# Nanobody mutations against an AMP-binding enzyme C-terminal domain

The target is an AMP-binding enzyme C-terminal domain-containing protein from a Peptococcaceae bacterium.

Target sequence: MMQKKTPERALFNYRELEDYLLTYPSVADVAVLPDLAVGEEVIAYVVPVPGVFDPERLKAFFMKKLKSRNITGFIEYRDSLPRSNTGKLYIRRLLKAVVEEK

Starting nanobody, numbered sequentially along the chain: QVQLVESGGGLVQAGGSLRLSCAVSGRTSNIIDAGWFRQAPGKEREFVATIDWSGTDTLYADSVKGRFTISRDTAKNMVFLQMNSLKIEDTALYYCAVLDGYDDEETDGQYYRYYWGQGTQVTVSS

Here is the predicted structure of the unmutated complex.
């Protein structure tokens, strides 16, 4: 009987990760969601500010925060995020776009 | 707190059909999305299908399009996967998952979590 049970972590606030990334000067917009794959990975969907962007430095900035929380994850870059007029993320539209691009 | 229990797996010959069920129990905040994933021996877990909980928008992996149909019953908190024209490569442990989310308006927090079942085995023989 094999049980590959990852203990469920305490809930963490995805808004906290989004706010952290928004302090980085070259991040125009971001949404952080759990990865669709198994595990405790998170994905930050980042819209960079045009013209001033260093993906390696942003990645290091994000990984520092993830390490401090004992979380794994990665960044995916996008041209835009699907939001309502009030700024609410249309999560299903984002997920659909991500799956269809792969 | 939230529990997902899959059922309906089994042994079936290639070309056959199975219907998987997933019962979602416990206190959820706001189910956003429900889905099925599968893991074959020695492989990573892969996406099969998802459905919008409040609507009817569905999404399928290319390998199952036209053969599998996801549905849900929000009144009974159940998720289903109808699998037709089964192939040997569909053999896997099938997991139900839901994406639950809530806003904590007092702290301006946003919390999302996947809940997973333990899986139900589907074995397709030639």
């Amino acid at each position: 009987m094999m049980q590959k049970k990852t203990p469920e972590r305490a809930l963490f606030n995805y808004r906290e990760l989004e706010d952290y990334l928004l302090t980085y000067p070259s991040v125009a917009d971001v949404a952080v969601l759990p990865d669709l794959a198994v595990g405790e990975e998170v994905i930050a969907y980042v819209v960079p500010v045009p013209g001033v962007f260093d993906p390696e430095r942003l990645k290091a900035f994000f990984m520092k925060k993830l390490k401090s929380r004992n979380i794994t994850g990665f960044i995916e870059y996008r041209d835009s995020l699907p939001r309502s007029n009030t700024g609410k993320l249309y999560i299903r539209r984002l997920l659909k776009a991500v799956v269809e691009e792969k | 707190q939230v529990q997902l229990v899959e059922s309906g797996g089994g042994l079936v010959q290639a070309g056959g059909s199975l219907r998987l069920s997933c019962a979602v129990s416990g206190r959820t905040s706001n189910i956003i999305d429900a889905g099925w994933f599968r893991q074959a021996p020695g492989k990573e877990r892969e996406f099969v299908a998802t459905i919008d909980w409040s609507g009817t928008d569905t999404l399928y992996a290319d390998s199952v399009k036209g053969r599998f149909t996801i549905s849900r019953d929000t009144a009974k908190n159940m998720v289903f996967l109808q699998m037709n024209s089964l192939k040997i490569e569909d053999t896997a442990l099938y997991y139900c998952a839901v994406l639950d989310g809530y806003d904590d308006e007092e702290t301006d927090g946003q919390y999302y979590r996947y809940y997973w079942g333990q899986g139900t085995q589907v074995t397709v023989s030639s």

All structures and binding effects described here are computed predictions, and none is a measurement.

1. The first variant combines D52F, T58S and Y111F. In the binder, Asp52 rests against the target's Arg92, Thr58 grazes the same arginine, and Tyr111 lies on the target's Phe12 and Asn13. With these mutations installed, the nanobody is predicted to be an inferior binder, and the starting design remains the parent sequence. No reliable complex emerges. Removing a negative charge beside Arg92 may cost something, but the three effects cannot be separated.

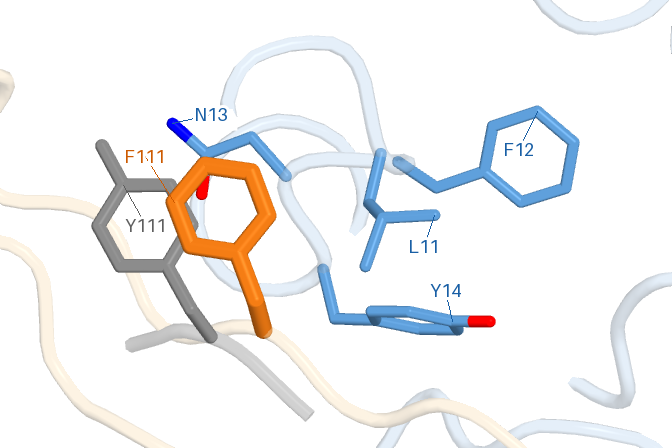
Y111F beside target Leu11, Phe12, Asn13 and Tyr14, with the old side chain gray, the new one orange and target residues blue. Dashes in these pictures mark polar contacts in a single prediction; only those that persist from model to model count as bonds in the text.

2. T58Q is paired with Q110D. Binder Thr58 only brushes target Arg92, whereas Gln110 has backbone hydrogen bonds with target Asn13 and Tyr14 and leans on Arg15. The prediction is a probable loss in affinity, so both mutations are dropped. The variant's placement is uncertain. Aspartate might seem a natural partner for Arg15, but its shorter side chain may fit this backbone pairing less well.

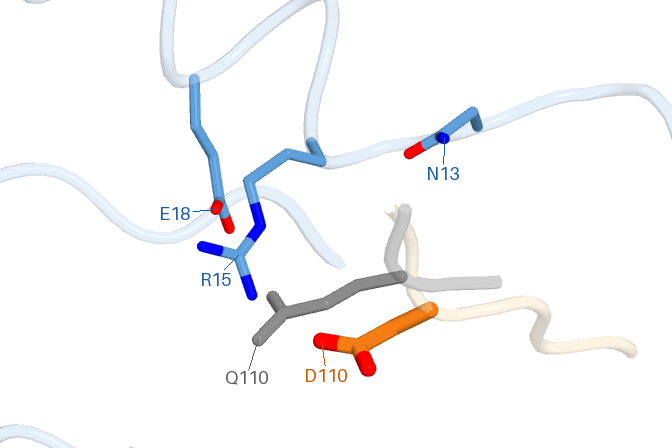
Q110D near target Asn13, Arg15 and Glu18.

3. The next mutations are I51T and Y111R. Binder Ile51 has marginal contact with target Arg92, and Tyr111 covers target Phe12 and Asn13. Placed in the parent sequence, the pair shifts predicted binding unfavorably and is discarded. The model finds no dependable arrangement. A flexible, charged arginine is plausibly a poor substitute for a ring against Phe12, although I51T may also contribute.

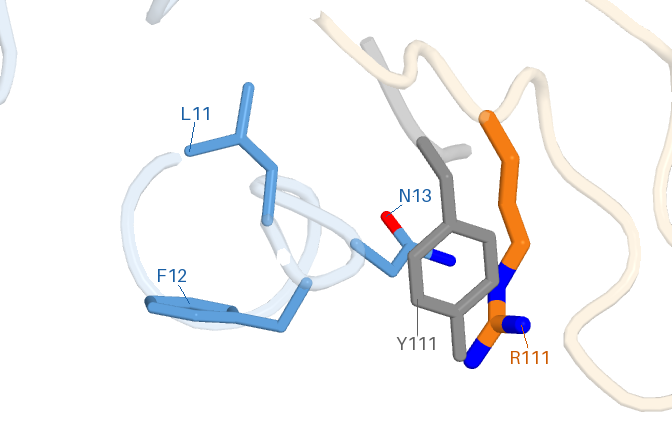
Y111R beside target Leu11, Phe12 and Asn13.

4. D33N is tested alone. Asp33, in the binder's CDR1, lies against target Arg92 and forms a salt bridge with it. The complex is likely looser than that of the parent sequence, which is retained. Its geometry cannot be assigned with confidence. Asparagine keeps the shape of aspartate without the charge, suggesting that the starting binding mode depends on this salt bridge.

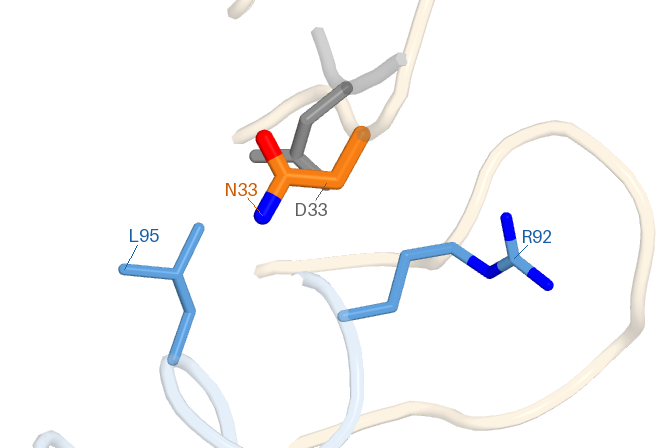
D33N near target Arg92 and Leu95.

5. This variant carries L59N, Y102W and G109N. Binder Leu59 sits on target Lys96 and Val99, Tyr102 meets target Leu11, and Gly109 just reaches target Asn13. Modelled binding moves downward, and none of the three is kept. No clear pose results. A polar amide may serve Val99 less well than leucine does, but the added bulk in CDR3 is another possible cause.

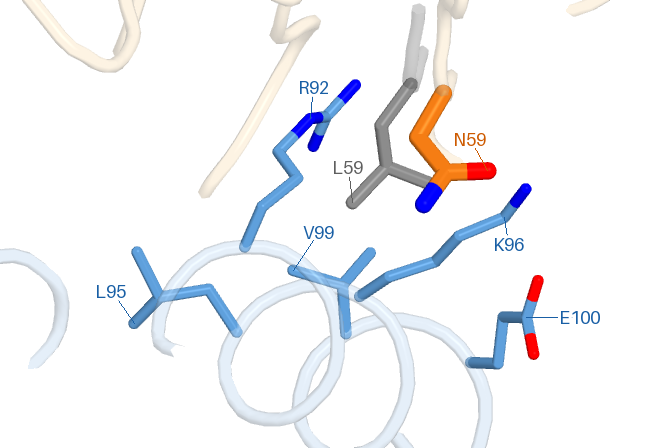
L59N facing target Leu95, Lys96 and Val99.

6. D52W, Q110Y and Y112I are introduced together. Binder Asp52 contacts target Arg92, and Gln110 runs along target Asn13 to Arg15. Tyr112 nestles among the target's Tyr14, Leu33, Pro34 and Ile91. The variant underperforms the parent sequence in predicted binding and is set aside. Its docking is unresolved. Isoleucine may fill that hydrophobic pocket less well than a flat ring, though the two large aromatic replacements could also interfere.

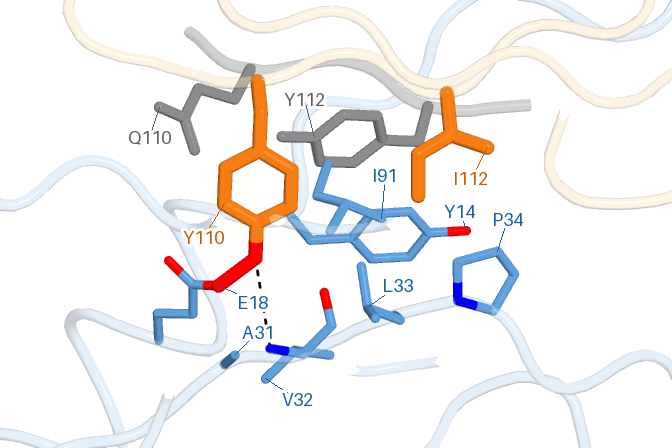
Q110Y and Y112I near target Tyr14, Leu33, Pro34 and Ile91.

7. The mutations here are I32Y, Y112F and R113Q. Binder Ile32 scarcely reaches target Ile91, and Tyr112 occupies the pocket beside target Tyr14. Arg113 hydrogen-bonds to the backbone of target Arg9 and lies on Leu11. With all three installed, the nanobody is expected to be a superior binder, and it becomes the parent sequence. The pose shifts, with Tyr32 now resting on Ile91 and binder Asp57 adding packing against target Arg92. Phe112 keeps all four pocket contacts, so the hydroxyl appears dispensable. Gln113 loses the hydrogen bond but lies against Arg9 and Leu11. Better hydrophobic coverage and less positive charge near Arg9 may both help, but no mutation is isolated.

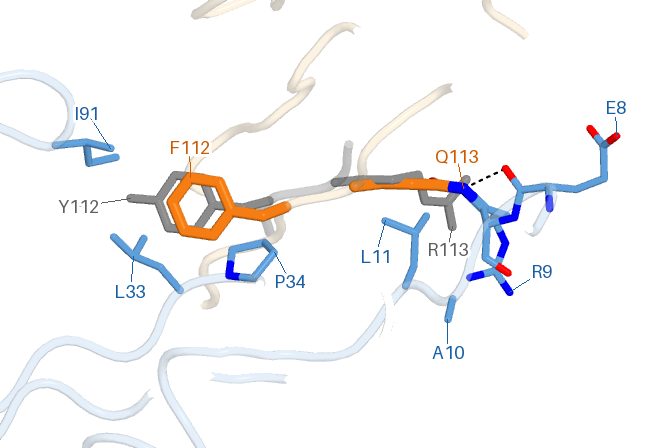
Y112F and R113Q with target Arg9, Leu11, Leu33, Pro34 and Ile91.

8. I51Y, L59E and F112I come next. Binder Ile51 skims target Arg92, Leu59 spans target Leu95, Lys96 and Val99, and Phe112 fills the pocket at target Tyr14. The forecast is a large loss in affinity, and the parent sequence stands. No trustworthy structure is obtained. Glutamate could complement Lys96, but it would also bring charge against two hydrophobic residues. Loss of the ring at 112 is an equally plausible cause.

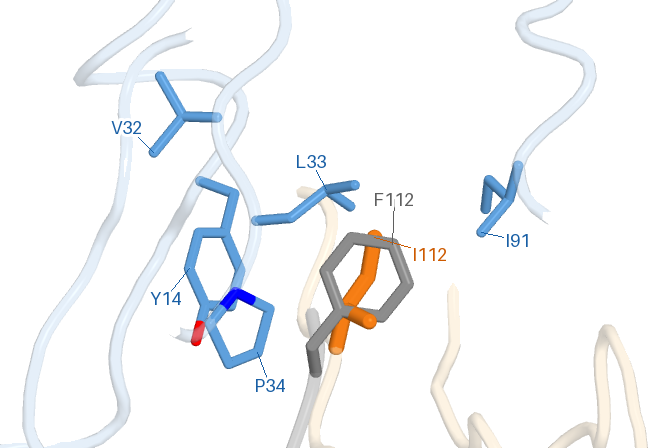
F112I among target Tyr14, Leu33, Pro34 and Ile91.

9. D33N is now combined with D57Y. Binder Asp33 forms a salt bridge with target Arg92. Asp57 forms salt bridges with Arg92 and Lys96, and also has packing and a backbone hydrogen bond with Arg92. The pair shifts predicted binding very favorably and is carried forward. The binder moves again, placing Asn33 against target Leu36 and Tyr57 across target Leu36, Leu95, Lys96 and Val99. Arg92 gains a hydrogen bond from binder Asn30 and a salt bridge with Asp52, while losing its bond to Thr50. Binder Phe47 moves from target Val99 to Ala37, and Leu59 leaves Lys96. Hydrophobic burial by the new ring probably outweighs the lost ion pairs. D33N alone was unfavorable in an earlier parent sequence, so its effect seems to depend on its surroundings.

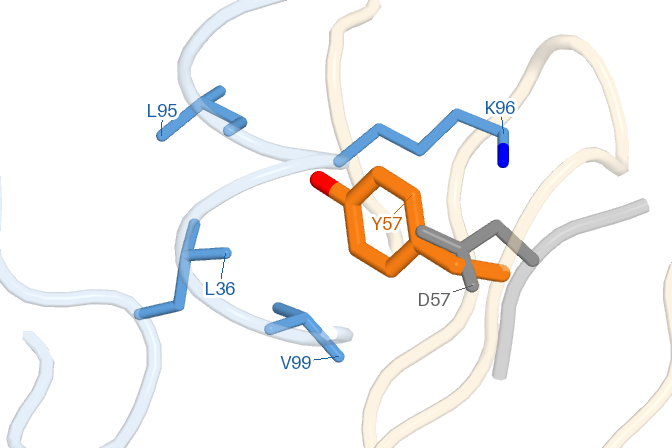
D57Y against target Leu36, Leu95, Lys96 and Val99, with the old binder laid onto the new pose.

10. This variant brings together Y32K, N33G and T56I. Binder Tyr32 lies on target Ile91 and Arg92, with a backbone hydrogen bond to the latter. Asn33 touches target Leu36, and Thr56 touches target Lys96. The complex is likely far looser than with the parent sequence, so the mutations are rejected. The model cannot place the binder reliably. Lysine may be repelled by Arg92, and glycine leaves no side chain for Leu36, but their shares are unknown.

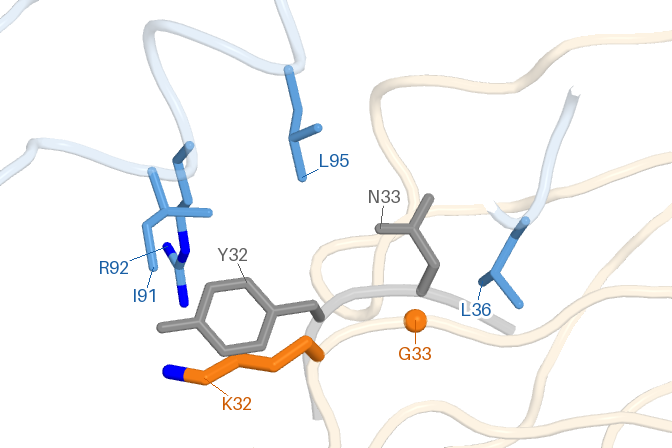
Y32K and N33G near target Leu36, Ile91, Arg92 and Leu95.

11. L99M and Y114S both alter CDR3. Binder Leu99 rests on target Pro34, while Tyr114 hydrogen-bonds to the backbone of target Asp35 and contacts Gly39. Computed binding moves sharply downward, leaving the parent sequence unchanged. No convincing pose is found. Serine probably leaves much of this target loop uncovered, although the more flexible methionine could add to the loss.

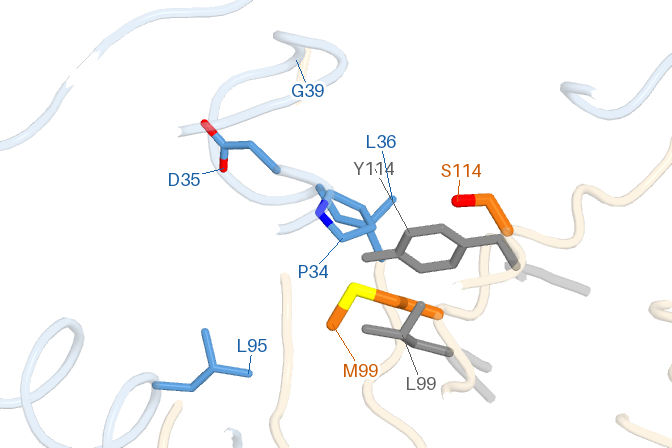
Y114S and L99M near target Pro34, Asp35, Leu36 and Gly39.

12. F112W is the sole mutation. Binder Phe112 sits against target Tyr14, Leu33 and Pro34. The variant greatly underperforms the parent sequence in predicted binding and is not retained. Its orientation on the target is undetermined. The pocket accommodates the single ring of tyrosine or phenylalanine, so the fused rings of tryptophan are probably too large.

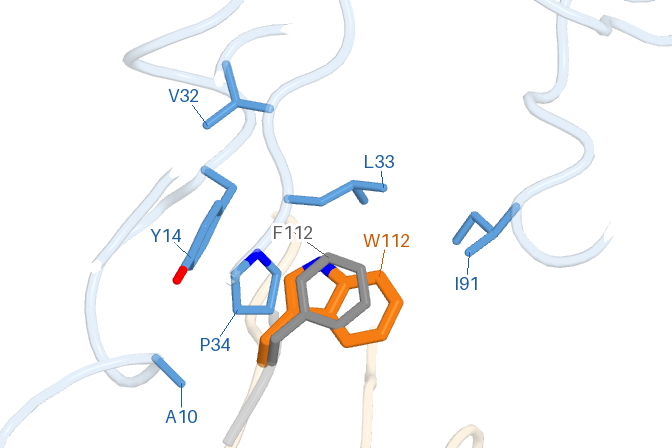
F112W among target Tyr14, Leu33, Pro34 and Ile91.

13. Y114Q replaces the binder tyrosine that bonds to the backbone of target Asp35 and touches Gly39. With it installed, the nanobody is predicted to be a much inferior binder, and tyrosine stays. Gln114 contacts target Leu36 instead. Binder Phe37 also reaches Leu36, and Tyr57 reaches target Glu100. However, Asn33 leaves Leu36, Tyr57 leaves Leu95, and the salt bridge between binder Asp52 and target Arg92 disappears. A slender polar side chain probably covers this largely nonpolar loop too poorly.

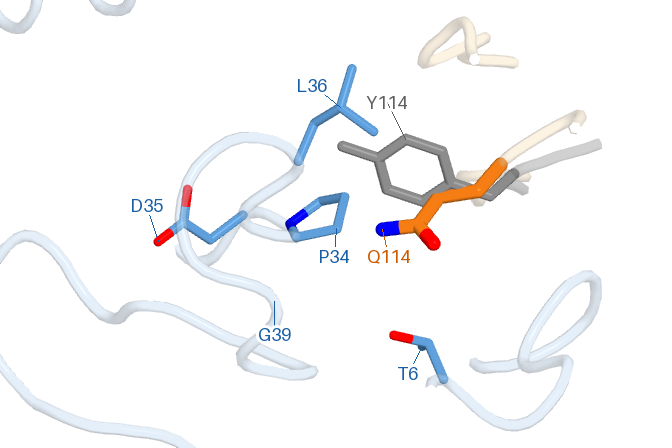
Y114Q beside target Asp35, Leu36 and Gly39.

14. Y114W changes the same binder tyrosine, with its contacts to target Asp35 and Gly39. The prediction is a large gain in affinity, and this variant becomes the parent sequence. Trp114 lies on target Leu36 and Val38, and binder Tyr32 gains contact with target Leu95. The bond to Asp35 is gone, as are the links from binder Asn30 and Asp52 to target Arg92. Since both glutamine and tryptophan give up the Asp35 bond, broad hydrophobic coverage is the likely difference between them.

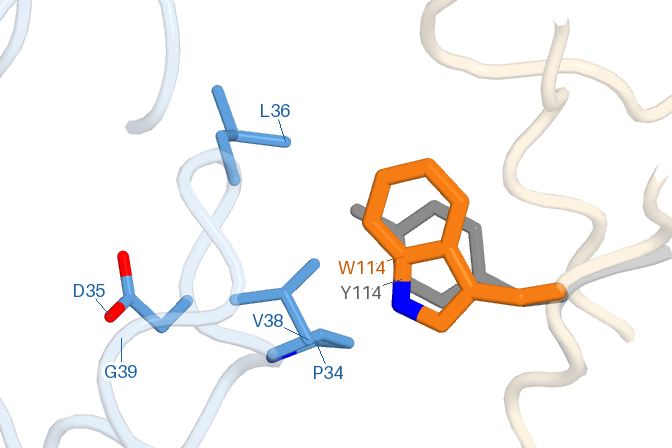
Y114W beside target Asp35, Leu36, Val38 and Gly39.

15. S29Y and D108T affect the rim of the interface. Binder Ser29 grazes target Arg92, and Asp108 lightly contacts target Asn13 and Arg15. The pair shifts predicted binding very unfavorably and is dropped. No secure pose remains. Such faint contacts do not explain the size of the loss, though altered loop shape or lost attraction to Arg15 might contribute.

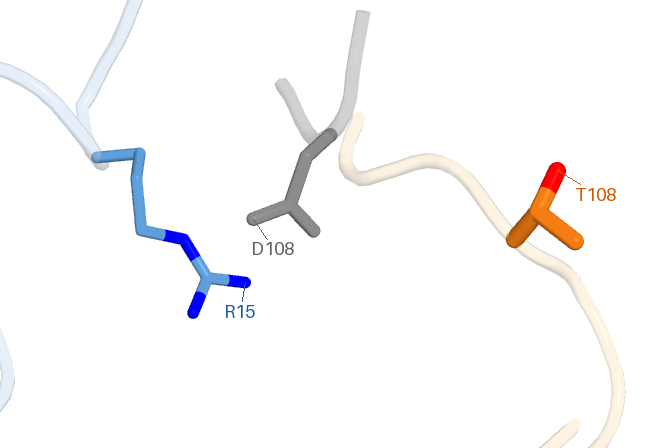
D108T near target Arg15, with the variant laid onto the earlier design's pose.

16. N33Y, Y57H and F112T are applied together. Binder Asn33 meets target Leu36, Tyr57 covers target Leu95, Lys96 and Val99, and Phe112 contacts target Tyr14, Leu33 and Pro34. The complex is likely much looser, and the parent sequence is kept. The binding geometry is again uncertain. Two hydrophobic anchors become smaller and more polar while position 33 grows, and any of these changes could be responsible.

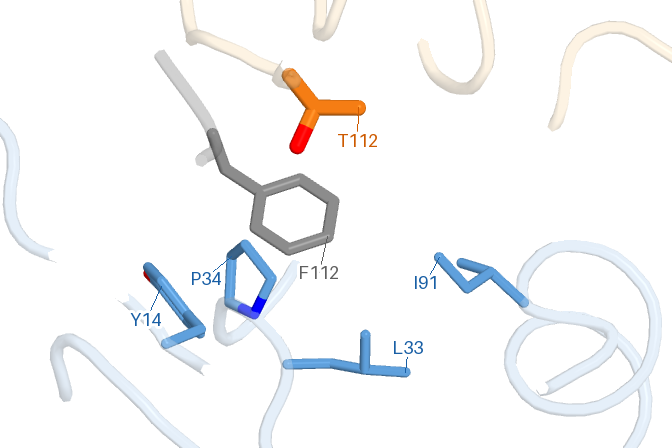
F112T among target Tyr14, Leu33, Pro34 and Ile91, with the variant laid onto the earlier design's pose.

The best design overall is variant 14, which carries I32Y, D33N, D57Y, Y112F, R113Q and Y114W. It is predicted to bind far better than the starting nanobody, and its interface is modelled with confidence.

Final sequence: QVQLVESGGGLVQAGGSLRLSCAVSGRTSNIYNAGWFRQAPGKEREFVATIDWSGTYTLYADSVKGRFTISRDTAKNMVFLQMNSLKIEDTALYYCAVLDGYDDEETDGQYFQWYWGQGTQVTVSS

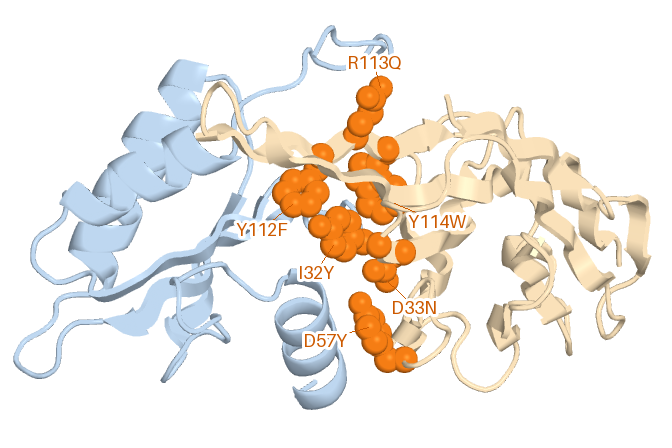
The final complex, with the target pale blue, the binder pale orange and the side chains that differ from the start as orange spheres.

The predictions favor a binder that covers the target's hydrophobic patches with aromatic rings of suitable size. Binder position 112 suits a single ring, as in phenylalanine, against target Tyr14, Leu33 and Pro34. Position 114 does best with tryptophan over target Leu36 and Val38. Tyrosines at 32 and 57 cover the target helix from Ile91 to Val99, although each arrived alongside other mutations.

Around these anchors, the best design has binder Asn33 on target Leu36, Leu59 on Val99, Leu99 on Pro34, and framework Phe37 and Phe47 on Val38 and Ala37. Binder Tyr111 covers target Leu11 to Asn13. Polar contacts include backbone hydrogen bonds from binder Gln110 to target Asn13 and Tyr14 and from binder Ile31 to target Arg92, plus a salt bridge between binder Asp103 and target Lys88.

The predictions argue directly against tryptophan at 112, glutamine at 114, and neutralizing Asp33 alone in the starting pose. Combined mutations suggest, less firmly, avoiding nonaromatic residues at 112, polar residues at 59 and lysine at 32. Although Arg92 and Lys96 invite acidic partners, the most favored design forms no salt bridge with either and packs tyrosine rings against both.